Working around a cysteine on CheD

A cysteine sits in a loop just after a glycine and a serine, with arginines and greasy side chains elsewhere on the same face. This is our site on the target, the probable chemoreceptor glutamine deamidase CheD from Caldinitratiruptor microaerophilus. The structures and binding outcomes here all come from computation, and none is measured.

The target sequence: MASGLRTVEVRMGQFRASRDAEVALETSSLGSCVAVALYDPEARVAGLCHILLDRESRFPGGVPERCADFAIPAALAEMVTLGASPERVVAHLAGGGNMFRGVTDPVYDVGSWNVAAAKEVLEALGIPVVTEDVGGSSPRRLRIEVATGHTSVHFPAGRGGA

The starting design, a 92-residue minibinder: NIALKIIKKMFKVLENSKDEKEFKKEMKEIGEEIENSDDLDDEQKEELMLVVKIADNKDFDEQIKNLLKQILMDIYMEVVDDEEDEDDEDEQ

The two are predicted to dock like this:
Amino acid sequence: MASGLRTVEVRMGQFRASRDAEVALETSSLGSCVAVALYDPEARVAGLCHILLDRESRFPGGVPERCADFAIPAALAEMVTLGASPERVVAHLAGGGNMFRGVTDPVYDVGSWNVAAAKEVLEALGIPVVTEDVGGSSPRRLRIEVATGHTSVHFPAGRGGA
Amino acid sequence: NIALKIIKKMFKVLENSKDEKEFKKEMKEIGEEIENSDDLDDEQKEELMLVVKIADNKDFDEQIKNLLKQILMDIYMEVVDDEEDEDDEDEQ
Repeated sequence: MASGLRTVEVRMGQFRASRDAEVALETSSLGSCVAVALYDPEARVAGLCHILLDRESRFPGGVPERCADFAIPAALAEMVTLGASPERVVAHLAGGGNMFRGVTDPVYDVGSWNVAAAKEVLEALGIPVVTEDVGGSSPRRLRIEVATGHTSVHFPAGRGGA
Repeated sequence: NIALKIIKKMFKVLENSKDEKEFKKEMKEIGEEIENSDDLDDEQKEELMLVVKIADNKDFDEQIKNLLKQILMDIYMEVVDDEEDEDDEDEQ
């Protein structure tokens, strides 16, 4: 659904914020990664995180800063510099799937780790989660339109099955 | 496609290595290949090097292998998505 908006892709391990009414933020394909879209409906400022890793504490000593407990606060901080108020921000979640169907033990379910961490960080920040489309084994993309806050989850353009 | 070749090498290391020293050595060698590649852009290098960095910094166990496989699958999906967006046609 292209409505004349310019899409800014948020790839694995990245986060972005925008107040540009002509922009939509959209993740690349989400496997075990979780996407967190943040929105201030009054200021009309959006953030989007594409999170690979649940917590920095699991990856001490040079683990990239693309963990949920870093990315979400950092995206919120960027939104604030653009005019957002943390008290108005709501969150939308998608992804956190399991692309290896034989892995059913929760100890090995990386997608569920990411979802749980994102929810815990959001709770600590006082940000309500208003939609979620998480788990399962289907890849997804999360899109948020900056002007409206409208979010949608869709699947990657099809290749025929293998 | 250089990225897909590297991804396949990494999957092979994850599936086949039984010894922590061999695993870390093989991943470090792949890391050098990534860093020295002229055919990977900076973003691709950063994503692939995440796998190498985690492998170097964590104990060798099944939980870490599963984490790395999941990350590597996510990278794989981005590479496939990029090829499809560049006029690549895939007939099924």

The binder meets CheD mainly through its third and fourth helices, with D74 in the fourth hydrogen-bonding to the backbone of the target's G31, S32 and C33. Each trial makes one or two replacements in the parent, meaning the best design so far, and is compared with it.

Q: How does M77L rate: helpful, harmful or neutral?

A: Helpful, by prediction. In the binder's fourth helix, methionine lies against the target's G31 and P139. Leucine keeps P139 and trades G31 for S29. Its less flexible side chain may settle between these loops more readily. M77L joins the parent.

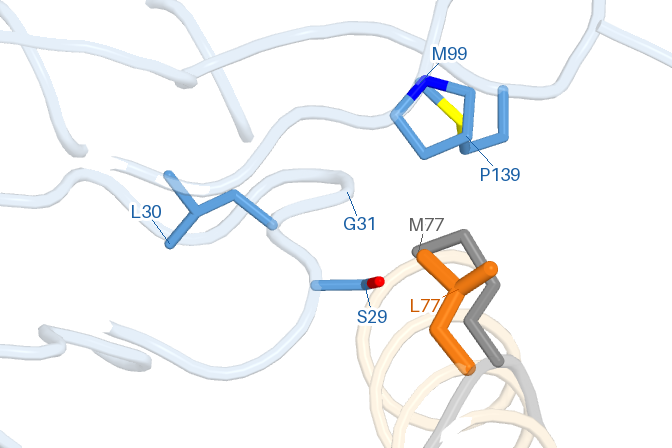
M77L near the target's S29, G31 and P139, with the old side chain gray, the new one orange and target residues blue. In every panel, a dashed line is a polar contact in that particular model; only those that persist from model to model count as bonds in the text.

Q: Does the L77A variant hold on to the target more tightly?

A: Seemingly not; its predicted grip loosens sharply. Alanine only grazes the target's S29 and M99 and gives up P139, while the binder's Q70 loses its hydrogen bond to the target's N98. A methyl group is probably too small for this space. Leucine stays.

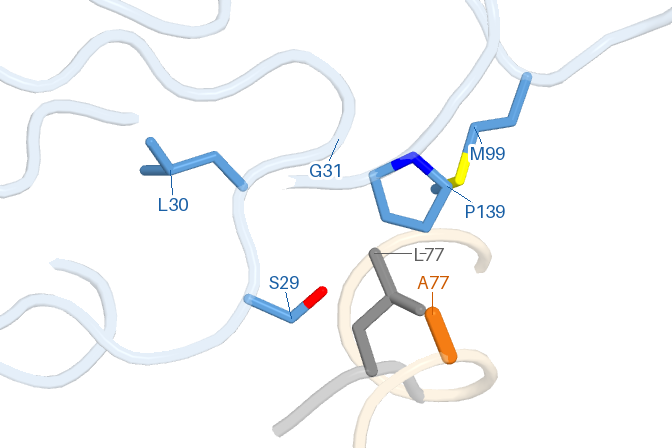
L77A with the target's S29, M99 and P139.

Q: Is this binder improved by Q70N+D82E?

A: It appears not; predicted binding hardly changes. Both positions are in the fourth helix. The shorter N70 still touches the target's S32, F100 and V110 but drops the hydrogen bond to N98. E82 keeps the salt bridge to the target's R11 and escapes the like charge of E9. These effects may cancel, or both may be small. Neither replacement is kept.

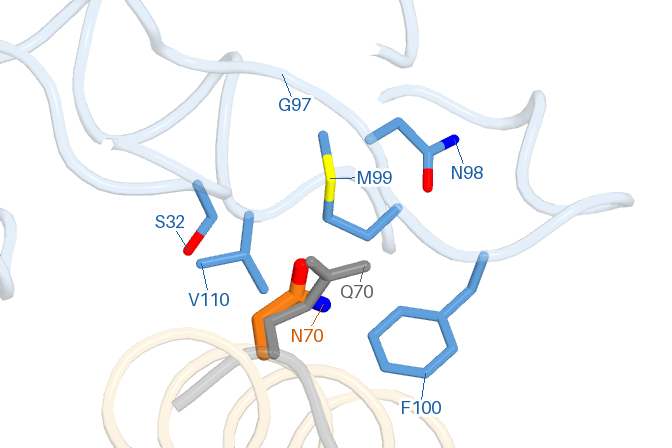
Q70N with the target's S32, N98, F100 and V110.

Q: Does L77I+E84D help, hurt or do neither?

A: It hurts, in the model. Isoleucine retains the target's S29 and P139 and adds M99, but the binder's D74 loses its hydrogen bond to the G31 backbone. Farther along the helix, shortening E84 removes a faint touch on the target's A157. Isoleucine's branch near the backbone may fit awkwardly, though the pair prevents firm blame. The parent stands.

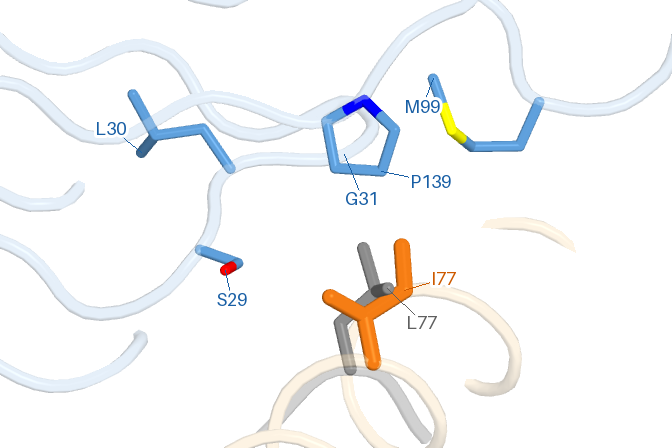
L77I with the target's S29, G31, M99 and P139.

Q: Does K58Q+E78Q give a tighter hold?

A: Seemingly yes, as computed. In a binder loop, K58 hydrogen-bonds to the backbone of the target's R58, whereas glutamine only brushes that area. In the fourth helix, Q78 loses glutamate's salt bridge to the target's R11 but keeps the hydrogen bonds to S28 and the M12 backbone. The binder's E47 now pairs with R11.

Removing a positive charge near an arginine could help, as could thinning the acids crowded around R11. Credit cannot be divided, and both replacements go forward.

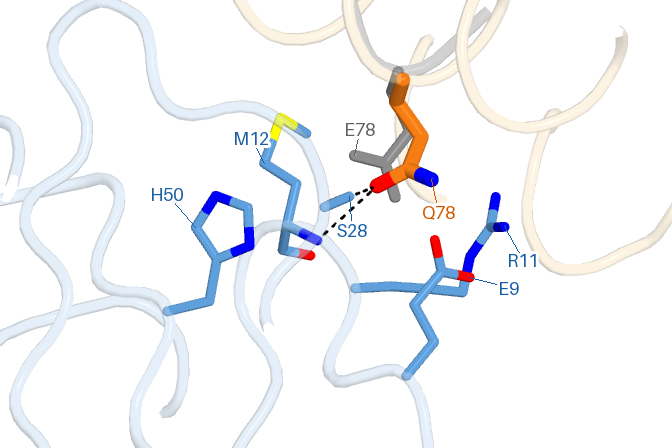
E78Q with the target's R11, M12 and S28.

Q: Is the binder improved by M73W+Q78K?

A: It appears not; predicted binding is far worse. In the fourth helix, tryptophan gives up methionine's contact with the target's F100 and spreads across G31, G97 through M99, and P139. Lysine loses the hydrogen bonds to the target's M12 and S28 and puts a positive charge beside R11, whose bridge to the binder's E47 disappears. Bulk, charge or both could be responsible. Both are discarded.

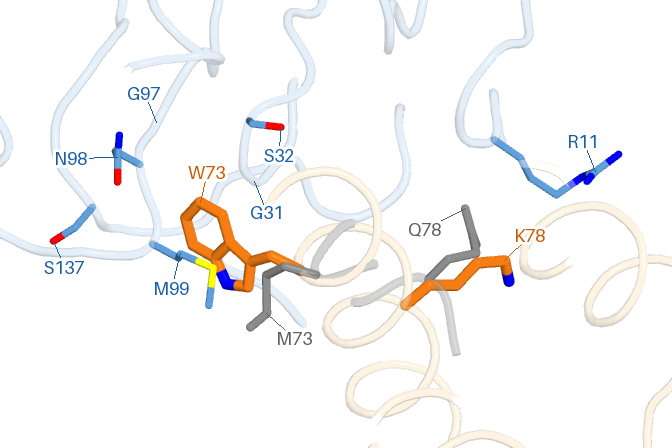
M73W+Q78K with the target's R11, G31, N98 and M99.

Q: How does E43R rate?

A: It hurts predicted binding. From the third helix, glutamate forms a salt bridge with the target's R11 and a hydrogen bond with Q14. Arginine loses both and sets like charges side by side, the likely cause. E43 stays.

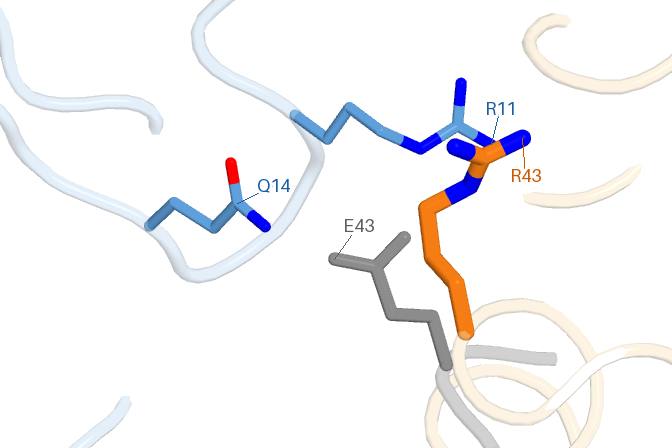
E43R with the target's R11 and Q14.

Q: Does the L50G variant hold on more tightly?

A: Seemingly not; the modelled grip loosens. Leucine in the third helix rests against the target's L52 and V63, while glycine makes no lasting contact. The bridge from the binder's E47 to R11 also goes. Having no side chain probably leaves a gap and may weaken the helix. The parent is unchanged.

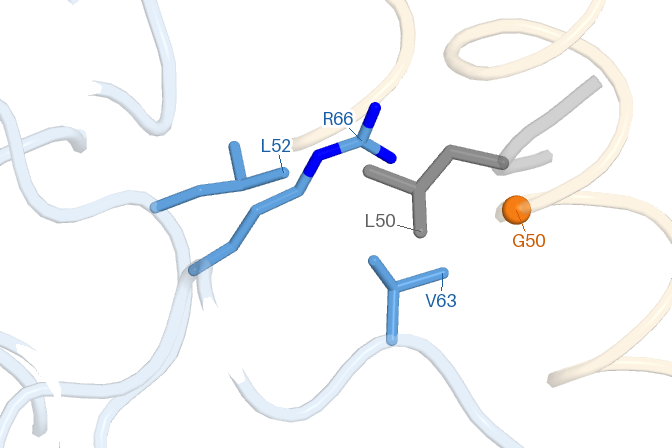
L50G with the target's L52, V63 and R66.

Q: Is this binder improved by I71M+L77F?

A: It appears not; the prediction is about level. In the fourth helix, methionine meets the target's L52 just as isoleucine does. Phenylalanine keeps the target's S29 and P139 and adds G31 and M99. There seems to be room for a ring, but the pair brings no benefit and is dropped.

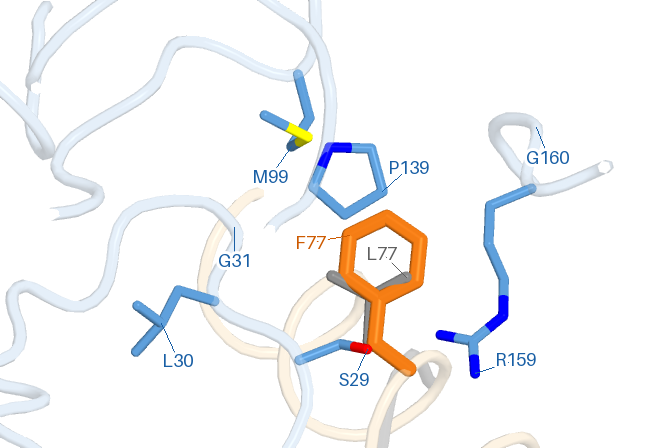
L77F with the target's S29, G31, M99 and P139.

Q: Is N57H helpful, harmful or neutral?

A: Neutral, by prediction. Both side chains only skim the target's P60 and G61 from the third helix, so there is probably little to lose or gain in this exchange. Asparagine remains.

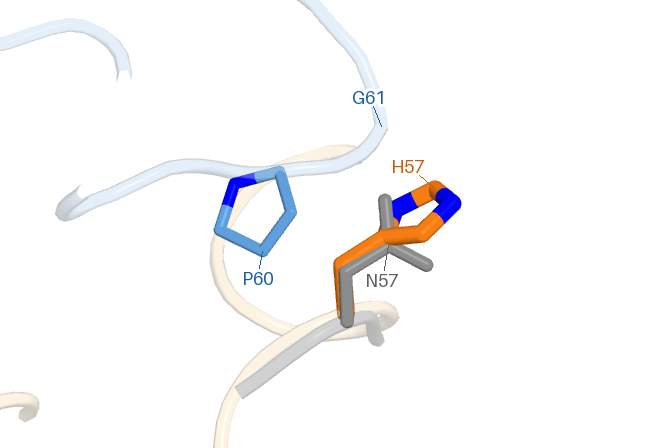
N57H with the target's P60 and G61.

Q: Does L67M+D85N tighten the hold?

A: Seemingly not; the predicted grip stays similar. In the fourth helix, methionine keeps leucine's contacts with the target's F59 and V110 and reaches W113. N85 turns a repulsion from the target's E9 into a hydrogen bond. However, the binder's N66 loses its hold on the target's Y108, which may offset those gains. Neither replacement is adopted.

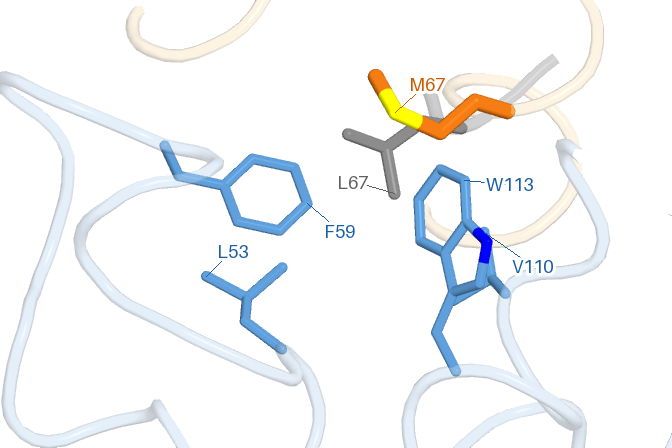
L67M with the target's F59, V110 and W113.

Q: Is the binder improved by Q63L+Q78E?

A: It appears not; computed binding worsens. Early in the fourth helix, leucine retains glutamine's contacts with the target's Y108 and W113 and adds V107. E78 regains the salt bridge to the target's R11 and keeps its hydrogen bonds. The contacts do not explain the decline, though burying a charge can cost more than a salt bridge repays. Both glutamines stay.

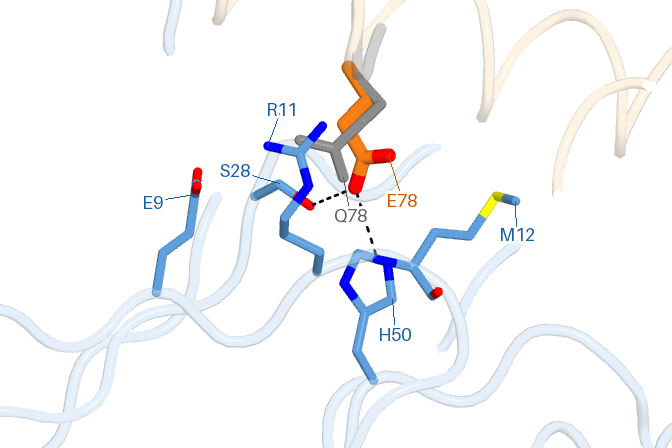
Q78E with the target's R11, M12 and S28.

Q: How does L50D+Q70H rate?

A: It helps, according to the model. Aspartate gives up leucine's contact with the target's V63, still touches L52 and forms a salt bridge with R66. Histidine keeps the target's S32, F100 and V110, and lies against N98 instead of hydrogen-bonding to it.

Unlike glycine, aspartate offers this surface a complementary charge, and the histidine ring may suit its partly polar, partly greasy surroundings. Neither is tested alone, and both enter the parent.

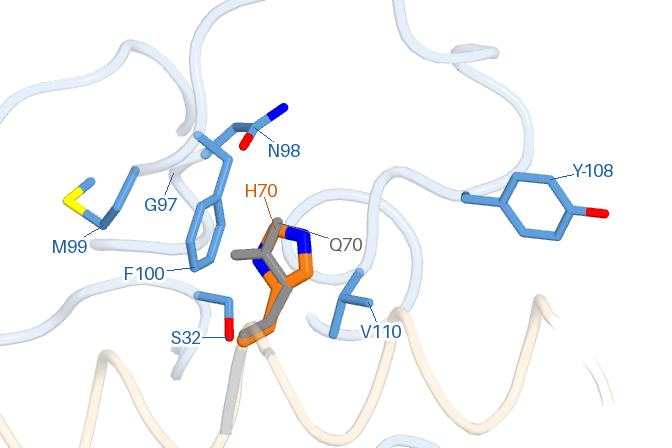
Q70H with the target's S32, N98, F100 and V110.

Q: Does the Q63L+L77F variant hold on more tightly?

A: Seemingly not; its modelled grip is much the same. Leucine now only grazes the target's R58, Y108 and W113, while phenylalanine again adds G31 and M99. Seeing Q63L tolerated here hints that Q78E drove the earlier decline, although the parent and the accompanying replacement differ. The pair is set aside.

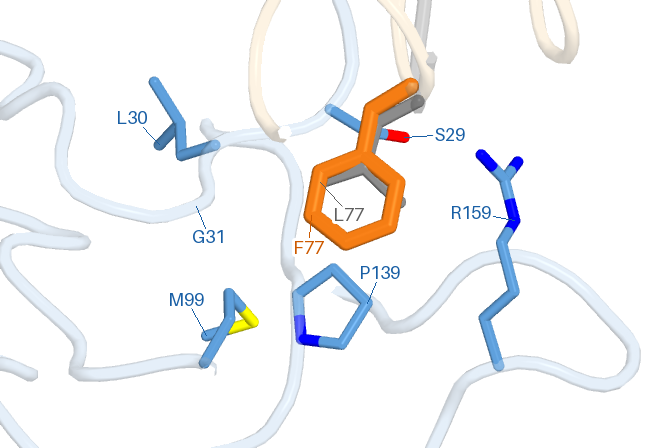
L77F with the target's S29, G31, M99 and P139.

Q: Is this binder improved by N57K+D81E?

A: It appears not; predicted binding worsens. In this parent, N57 hydrogen-bonds to the backbone of the target's G61, which lysine merely touches. In the fourth helix, D81 hydrogen-bonds to both the backbone and side chain of the target's S29, and the longer glutamate trades these for a salt bridge with R141. Short polar side chains may fit these loops better, but either replacement could be responsible. Neither is kept.

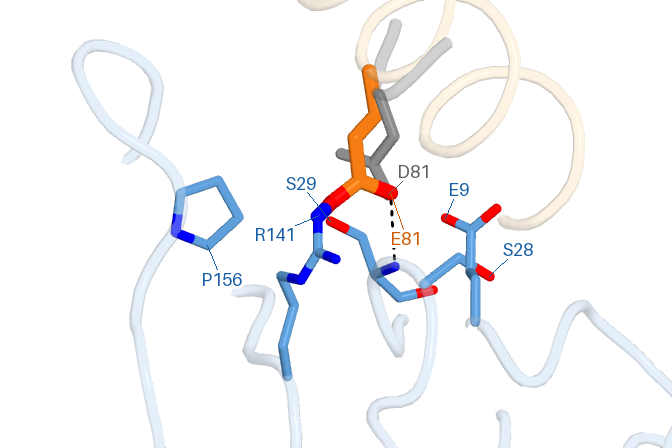
D81E with the target's E9, S29 and R141.

The best design overall carries L50D+K58Q+Q70H+M77L+E78Q. It is predicted to bind far better than the start, with a confidently modelled interface.

Its sequence: NIALKIIKKMFKVLENSKDEKEFKKEMKEIGEEIENSDDLDDEQKEELMDVVKIADNQDFDEQIKNLLKHILMDIYLQVVDDEEDEDDEDEQ

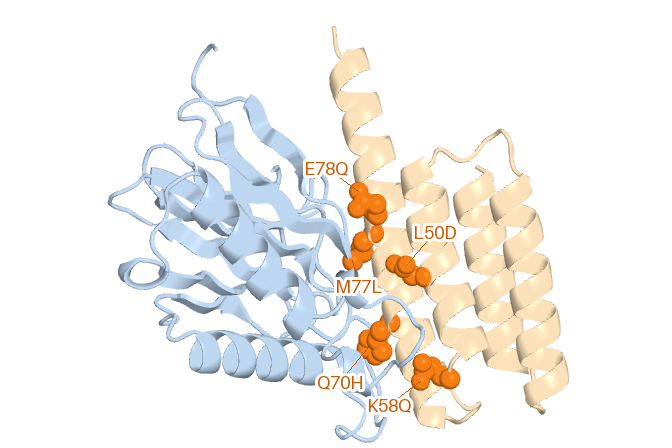
The final complex, with the target pale blue, the binder pale orange and side chains that differ from the start as orange spheres.

So what does CheD want from a binder? The predictions favor a fourth helix laid along the cysteine loop, with D74 hydrogen-bonding to the target's G31 and S32, though that aspartate is never varied. Around it, the binder's L67, I71, M73 and I75 cover greasy target residues, including F59, L52, F100 and M12. Position 77 needs a substantial hydrophobic side chain: leucine beats methionine and alanine, and phenylalanine seems tolerated.

The predictions also favor acids at binder positions 43, 47 and 50, facing the target's R11 and R66, along with neutral glutamines at 58 and 78, histidine at 70 and short hydrogen-bonding side chains at 57 and 81. Of these, only E43 is supported by a lone replacement; the rest depend on paired trials or contacts. The clearest things to avoid are a positive charge beside the target's R11 and stripping back the side chain at binder position 50 or 77.